# A minibinder against a YhcH/YjgK/YiaL family protein

A glycine, the one amino acid without a side chain, lay in a strand of the target site, with isoleucines and serines nearby and charged residues in the surrounding loops. The target was a YhcH/YjgK/YiaL family protein from unclassified Elusimicrobiota, possibly a single domain of it, and the binder was a helical protein of 70 residues. None of the binders was made or assayed; all structures and binding effects were computed.

Target sequence: MIAGKLKNYGKYACLGGARFRKAFEFLRKCSGKHTGKRGGPGLKDGIYEIRGRDVYAIASSYKTASRGEKKFESHRKYADIQFLVSGREVIEWSPAAELKLFSPYNPQKDAAFYKKPAQTSLLNMSPGIFAVFFPGDGHMPGCAAGRPSSVKKIVVKIKI

Starting binder sequence: GMSEEEAEKLYEMMQHMDYPQLKSVVKNYAKDNPDYKEDLKEIAERLREQGFSEEGSDSFAEELKEIIDQ

Modelled complex:
């Protein structure tokens, strides 16, 4: 798992080759230079192909939920770059190897689900923050930071 | 409506979303592409049949259909 500010993405450019570089370039275009940070229209919710099914983005808007309503998940075929455009969200993290399975890996969903552990690490997501979840990174996104509230998020899926 | 190839690609990518993402994407897609509403309802039913689930959503496909019709 890697977390940071998008403006510093150059420090991470070498981590995943061309696919990760394309993903961060896409996020930079969405976050600032052409859409404006003062309320430009931004990216509409939807699916955006960056490199076919190898690299694509999902822009979505939703309300965060109580952690009690959620489960941890992990992926095998894709890494996630989760990027917060607006609002606040907590993403909880734990190594998948330390989690107890709730639902086995489903190849169609590219997901396995896990019971919540007694202890977890919390990522406080705010606009301009990204987090990268590789296979082996158990994560529980969409958690409320306090009361449920609206967020705009972009998730880039990168085929491993 | 959309082609079989487009529908299958959309179905595959939607399987990778959690339910809050899926609701957001489906709603906006239906709003921007009113001619695809029936295709989206069919995709929603396929997702339900393949065991797509979300917290507390035994009515998953019906919720998506209602969202599409808004």
């Amino acid at each position: 798992m890697i977390a940071g500010k998008l403006k510093n993405y150059g420090k991470y450019a070498c981590l995943g080759g061309a696919r990760f570089r394309k993903a961060f370039e896409f996020l930079r275009k969405c976050s600032g230079k052409h859409t404006g940070k003062r309320g430009g229209p931004g990216l509409k919710d939807g699916i955006y192909e960056i490199r076919g099914r190898d690299v694509y983005a999902i822009a979505s808007s939703y309300k965060t939920a109580s952690r009690g309503e959620k489960k941890f998940e992990s992926h095998r075929k894709y890494a996630d770059i989760q990027f917060l455009v607006s609002g606040r969200e907590v993403i909880e993290w734990s190594p998948a190897a330390e989690l107890k399975l709730f639902s086995p890996y489903n190849p169609q969903k590219d997901a396995a689900f896990y019971k919540k552990p007694a202890q977890t690490s919390l990522l406080n997501m705010s606009p301009g923050i990204f987090a990268v979840f590789f296979p082996g990174d158990g994560h529980m996104p969409g958690c409320a930071a306090g009361r449920p509230s609206s967020v705009k998020k972009i998730v880039v899926k990168i085929k491993i | 409506g959309m082609s079989e190839e487009e529908a299958e690609k959309l179905y595959e990518m939607m399987q990778h979303m959690d339910y809050p993402q899926l609701k957001s994407v489906v709603k906006n897609y239906a709003k921007d592409n009113p001619d695809y509403k029936e295709d989206l309802k069919e995709i929603a039913e396929r997702l339900r049949e393949q065991g797509f689930s979300e917290e507390g959503s035994d009515s998953f496909a019906e919720e998506l259909k209602e969202i599409i019709d808004q």

In the starting model, helix 1 of the binder met the target around Glu49, Arg53, Tyr56 and Gln108. Helix 2 ran past that glycine, the target's Gly46, and its Ser60, while a later binder loop touched the target's Lys109. Each step made one or two replacements in the binder and was compared with the current lead, initially the starting design.

## Helix 2 and the adjoining loops

With Gln21→Glu, binding was expected to decrease sharply relative to the current lead. Gln21, in helix 2, had packed against the target's Ser60, but the variant could not be placed on the target with confidence. Glutamate has nearly the shape of glutamine, so the likely cost was a negative charge in a partly buried position.

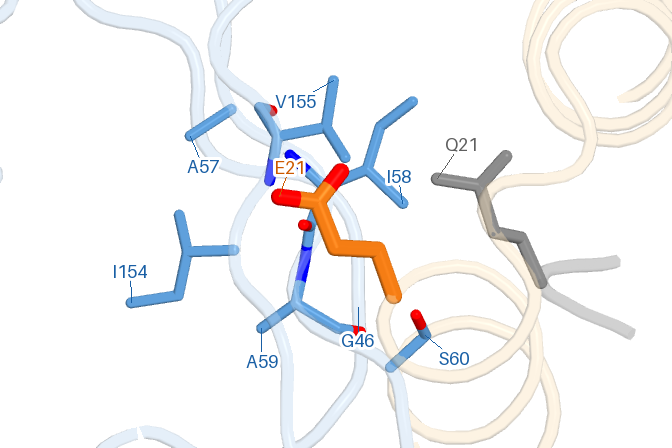
Gln21→Glu overlaid on the earlier pose near target Ile58, Ala59 and Ser60, with the old side chain in gray, the new one in orange and target residues in blue. Throughout, dashed lines are the polar contacts of just the one model drawn; the text follows the consensus of the predictions, so the two can differ.

The Pro20→Ile variant lost predicted binding strength against the current lead. Isoleucine packed on the target's Tyr62 as proline had, but the neighbouring Gln21 lost its contact with target Ser60. The compact, rigid proline may have helped to seat the beginning of helix 2.

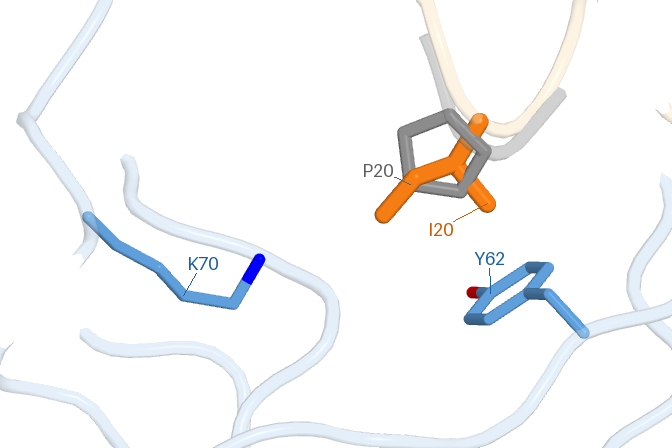
Pro20→Ile beside target Tyr62 and Lys70.

For Asn28→Lys together with Phe52→Trp, the computed result was a large loss in binding. Asn28, in helix 2, had lain against the target's Asp45 and hydrogen-bonded to its backbone, while the loop residue Phe52 had rested on target Lys109. No reliable binding mode emerged, and this step alone could not divide the effect between the replacements.

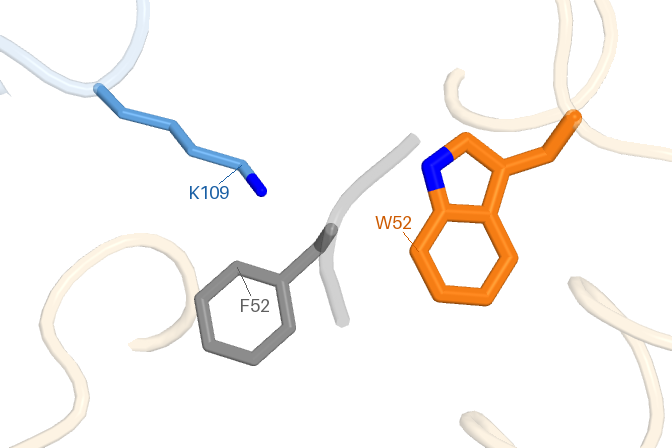
Phe52→Trp overlaid on the earlier pose beside target Lys109.

In the variant combining Val25→Glu and Asn28→Thr, the modelled interaction was greatly weakened. Val25, in helix 2, had covered the target's Gly46 and Ile47, a nonpolar patch that would offer a carboxylate little compensation for lost water. Threonine might also have been too short to make the hydrogen bond of Asn28. The variant's position was uncertain, so neither idea could be checked.

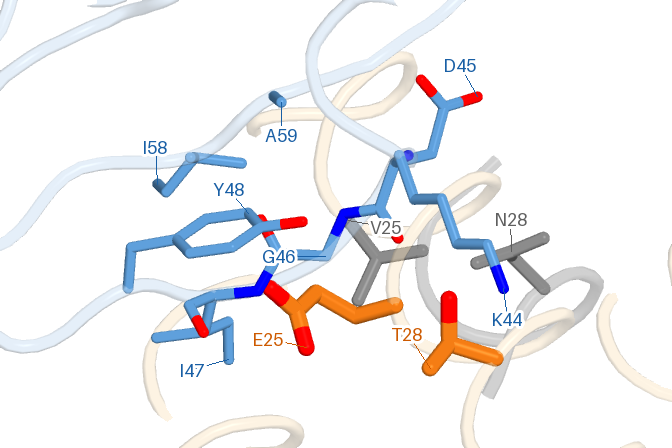
Val25→Glu and Asn28→Thr overlaid on the earlier pose near target Asp45, Gly46 and Ile47.

According to the prediction, Met17→Ser with Glu55→Lys made the binder much worse at holding the target. Met17, in the loop after helix 1, had packed against the target's Ile47 and Ile58; Glu55, in the later loop, had no lasting contact. The model gave no dependable complex. Loss of methionine's hydrophobic bulk was a plausible cause, although the charge reversal could have contributed.

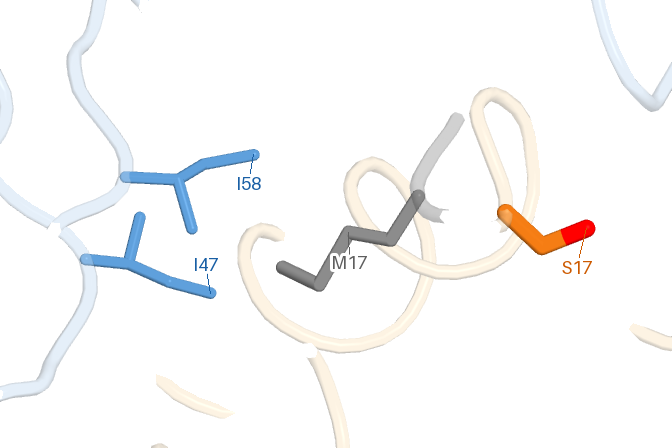
Met17→Ser with target Ile47 and Ile58.

Gln21→Leu yielded a far looser predicted binder, with no trustworthy placement. Leucine carries no charge, so charge could not be the whole story at this position. The failure of both glutamate and leucine suggested that the space beside the target's Ser60 suited the particular shape and neutral polarity of glutamine.

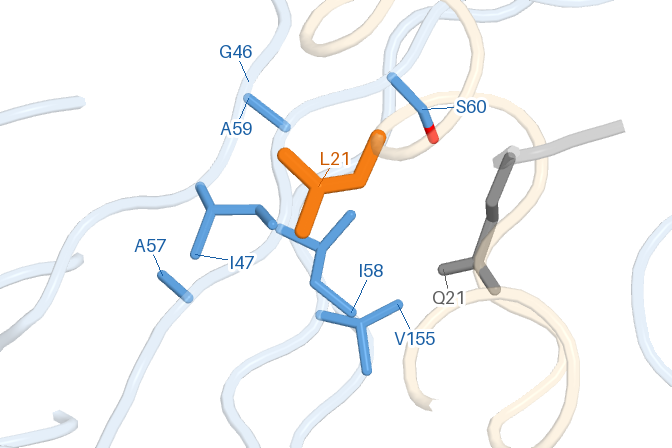
Gln21→Leu overlaid on the earlier pose near target Ile58, Ala59 and Ser60.

After Ser24→Gln, binding was expected to fall steeply. Ser24, in helix 2, had fitted against the target's Ser60 and Ser61, hydrogen-bonding to Asp45 and to the backbone of Ser61. Glutamine can also form hydrogen bonds, but its greater length probably did not fit so close an approach, and the variant found no settled position.

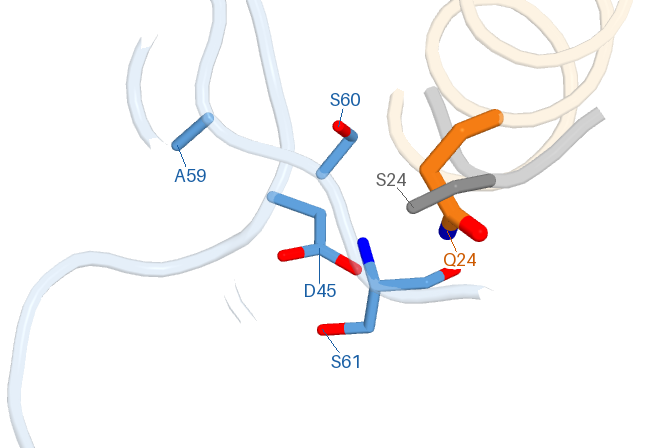
Ser24→Gln overlaid on the earlier pose near target Asp45, Ser60 and Ser61.

## The Lys109 loop and the strand face

Phe52→Trp, this time alone, lost a great deal of predicted strength against the current lead. Phenylalanine had packed against the target's Lys109, whereas tryptophan only grazed it. The larger ring apparently could not lie along the lysine in the same way. This replacement could have accounted for the earlier loss with Asn28→Lys, leaving the effect of that lysine unknown.

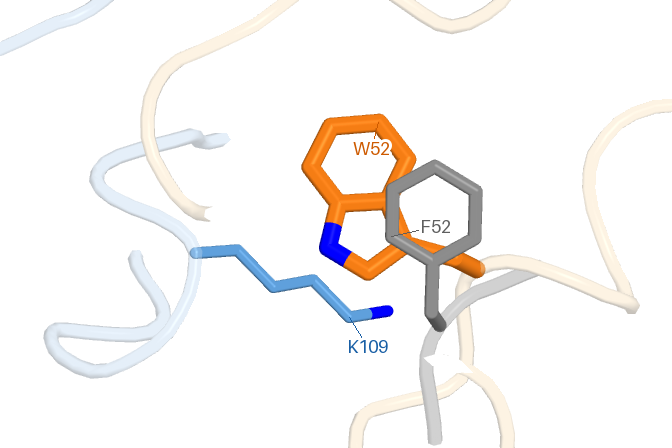
Phe52→Trp beside target Lys109.

Pairing Ser24→His with Asn28→Tyr gave a heavy loss in computed binding. Rings replaced both small polar side chains that had hydrogen-bonded to the target's Asp45, and the complex could no longer be modelled convincingly. Crowding was a reasonable inference, though it could not be assigned to either ring.

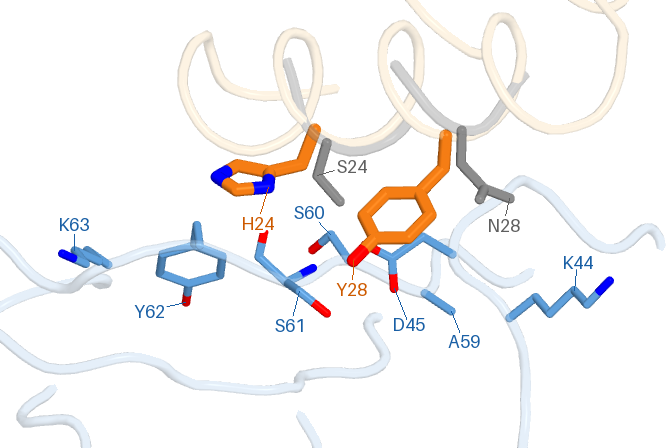
Ser24→His and Asn28→Tyr with target Asp45, Ser60 and Ser61.

In the Asn28→Asp variant, the predicted interaction was severely weakened, and the binder's placement became doubtful. The asparagine amide can donate a hydrogen bond to a backbone carbonyl, which aspartate cannot. The replacement also brought a negative charge up to the target's Asp45, so lost bonding and repulsion may have acted together.

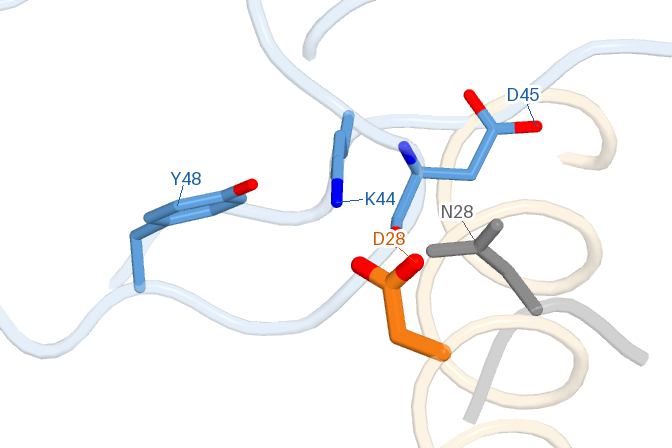
Asn28→Asp overlaid on the earlier pose near target Lys44 and Asp45.

Met17→Lys with Ser53→Gln was predicted to leave the binder far less able to hold the target. The binder's Ser53, in the later loop, had only brushed target Lys109, whereas Met17 had lain on the target's Ile47 and Ile58. No credible pose remained. Lysine matches methionine's length but ends in a charge, presumably a poor partner for isoleucines, though its effect was not isolated.

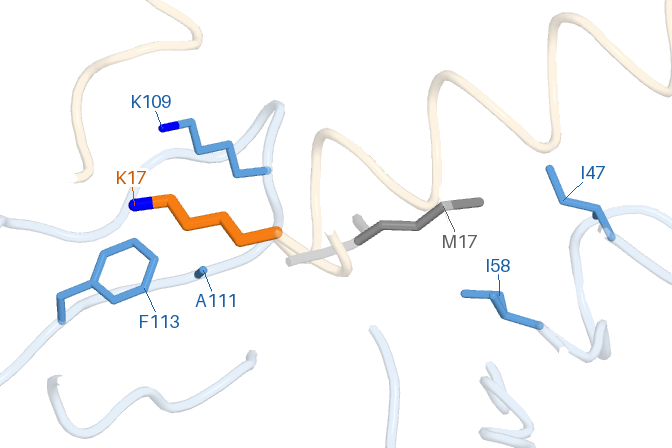
Met17→Lys overlaid on the earlier pose near target Ile47 and Ile58.

Gln21→Phe and Gln50→Arg together produced a much looser binder in the prediction, again without a well-defined complex. Gln50, in helix 3, had made only marginal contact with the target's Gln108. A bulky ring beside target Ser60 was the likelier cause, given the earlier replacements of Gln21, but arginine could not be ruled out.

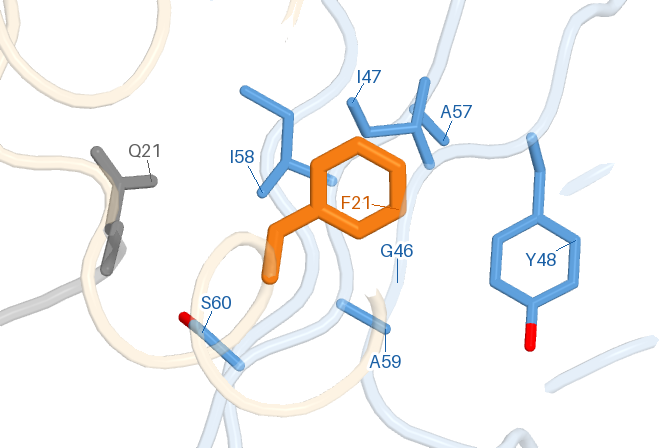
Gln21→Phe overlaid on the earlier pose near target Ile58, Ala59 and Ser60.

With Pro20→Tyr, binding was expected to drop far below that of the current lead. Tyrosine still packed on the target's Tyr62, and Gln21 even gained a contact with target Ile58, so the contacts did not explain the loss. As with isoleucine, touching Tyr62 was not enough to substitute for proline.

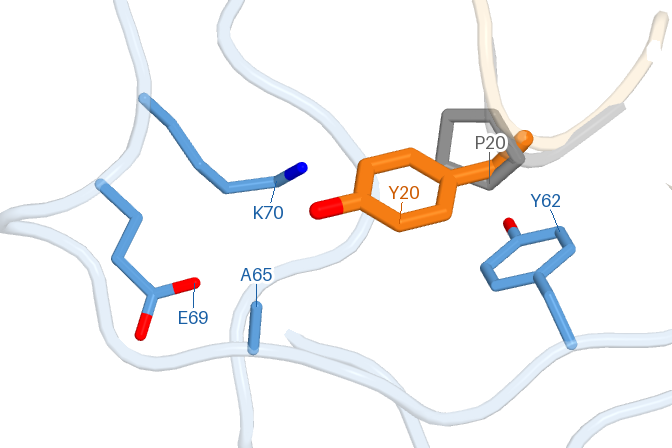
Pro20→Tyr near target Tyr62, Glu69 and Lys70.

The Ser24→Arg variant gave up much of the current lead's predicted strength. Arginine might in principle have paired with the target's Asp45, but no firm binding mode was found. Glutamine, histidine and arginine are all larger than serine, which pointed to limited room at this position.

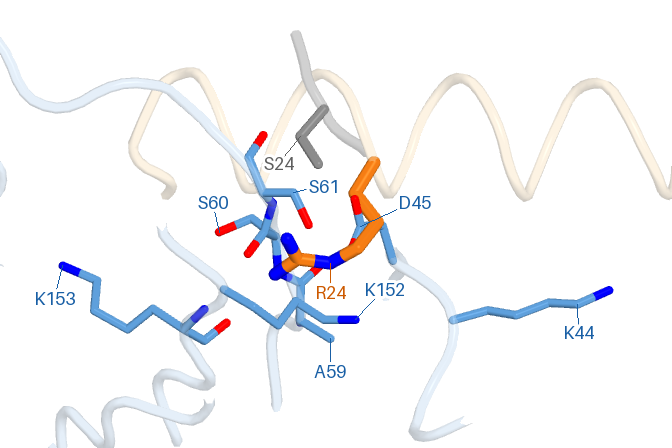
Ser24→Arg overlaid on the earlier pose near target Asp45, Ser60 and Ser61.

## Helix 1 and the contacts along helix 2

For Gln15→Glu, the computed outcome was a major loss of binding. Gln15, in helix 1, had packed against the target's Gln108, and the variant could not be positioned reliably. A carboxylate may have been unwelcome beside a target loop that also carried Asp110, despite the presence of Lys109.

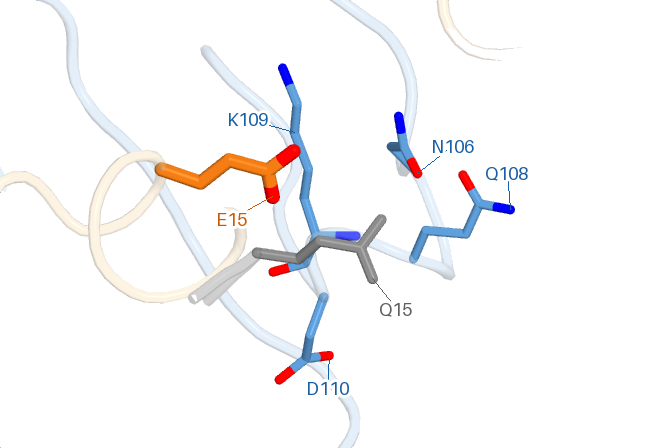
Gln15→Glu overlaid on the earlier pose near target Gln108, Lys109 and Asp110.

In the variant carrying Glu12→His and Gln50→Asn, the modelled interaction was much weaker. His12, in helix 1, still packed on the target's Arg53 and gained a hydrogen bond to Tyr78, but the glutamate's salt bridge to Arg53 was gone. Asn50 made no persistent contact. The binder's Lys9 also left target Arg53, and its His16 shifted from target Lys109 to Asp110. The lost salt bridge was a plausible cause, though it was not tested separately.

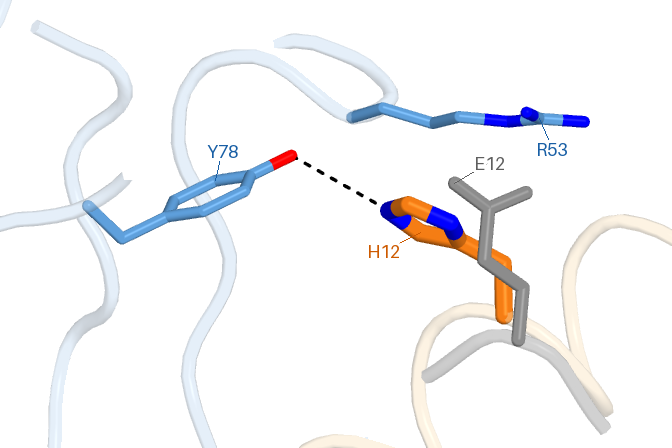
Glu12→His with target Arg53 and Tyr78.

According to the prediction, Val25→Asn made the binder far worse at holding the target, and its docking became uncertain. Asparagine is close to valine in size but is polar. Like the earlier glutamate, it probably made a poor cover for the target's Gly46 and Ile47.

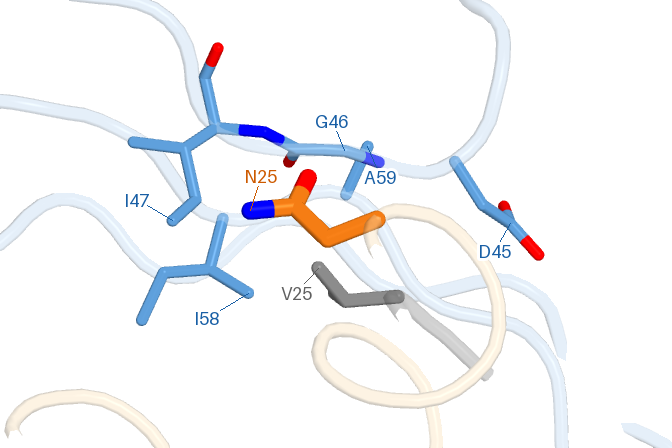
Val25→Asn overlaid on the earlier pose near target Gly46, Ile47 and Ile58.

Gln15→Met yielded a tighter predicted binder. Methionine packed against the target's Gln108 just as glutamine had, so no new partner accounted for the gain. An uncharged, flexible side chain may have been cheaper to remove from water, which would also fit the loss with glutamate. This variant became the current lead, the first to displace the starting design.

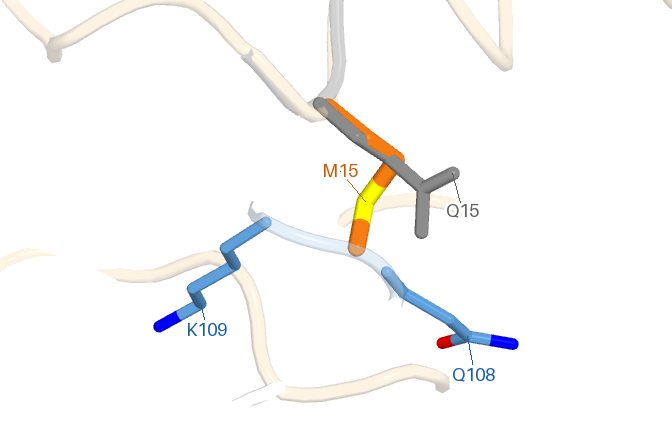
Gln15→Met beside target Gln108 and Lys109.

With Asp32→Glu and Ser53→Ala added, binding was expected to increase relative to the Met15 lead. Glu32, in helix 2, kept the salt bridge to the target's Lys44, while Ala53 gave up serine's faint contact with target Lys109. Elsewhere, the binder's His16 gained packing on target Asp110, its Tyr29 hydrogen-bonded to the backbone of Ile47, and its Phe52 backbone hydrogen-bonded to Lys109. The longer acid may have let helix 2 settle more comfortably, but neither replacement could be credited alone. Both were carried forward.

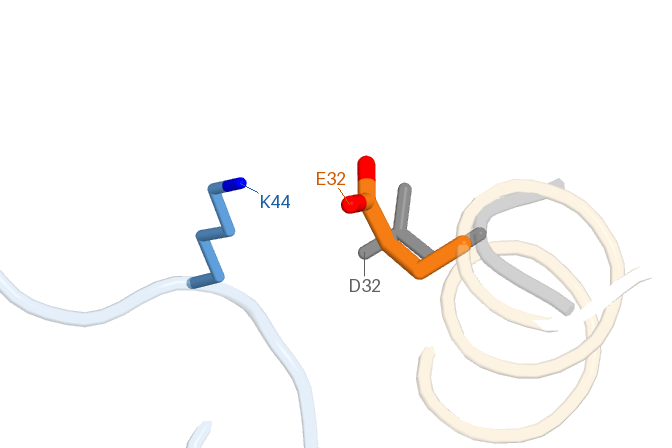
Asp32→Glu beside target Lys44.

## The interface as a whole

The best design overall carried Gln15→Met, Asp32→Glu and Ser53→Ala. Its interface was modelled with confidence, and it was predicted to bind better than the starting design.

Final binder sequence: GMSEEEAEKLYEMMMHMDYPQLKSVVKNYAKENPDYKEDLKEIAERLREQGFAEEGSDSFAEELKEIIDQ

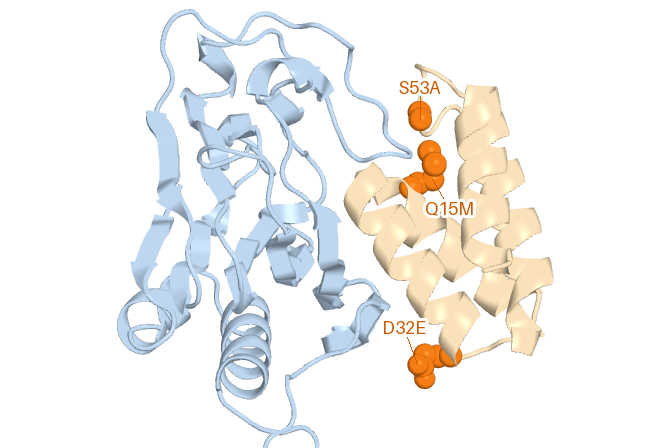
The final complex, with the target in pale blue, the binder in pale orange and side chains that differ from the start as orange spheres.

Along helix 2, the predictions favored a close fit: Pro20 on the target's Tyr62, neutral Gln21 on Ser60, small Ser24 between Asp45 and Ser61, and the amide of Asn28 at the Asp45 backbone. They favored nonpolar Val25 over the target's Gly46 and, on evidence from paired replacements only, Met17 on its Ile47 and Ile58.

Around this centre, the preferred design placed acids at positions 12 and 32 opposite the target's Arg53 and Lys44, methionine at 15 against Gln108, and phenylalanine at 52 near Lys109. Its Lys9, Met13, His16 and Tyr29 also contacted the target but were never varied.

The predictions argued against negative charge at binder positions 15, 21 and 28, polar side chains at 25, larger ones at 20, 24 and 52, and leucine at 21. The modelled gains came from modest changes around an unaltered centre.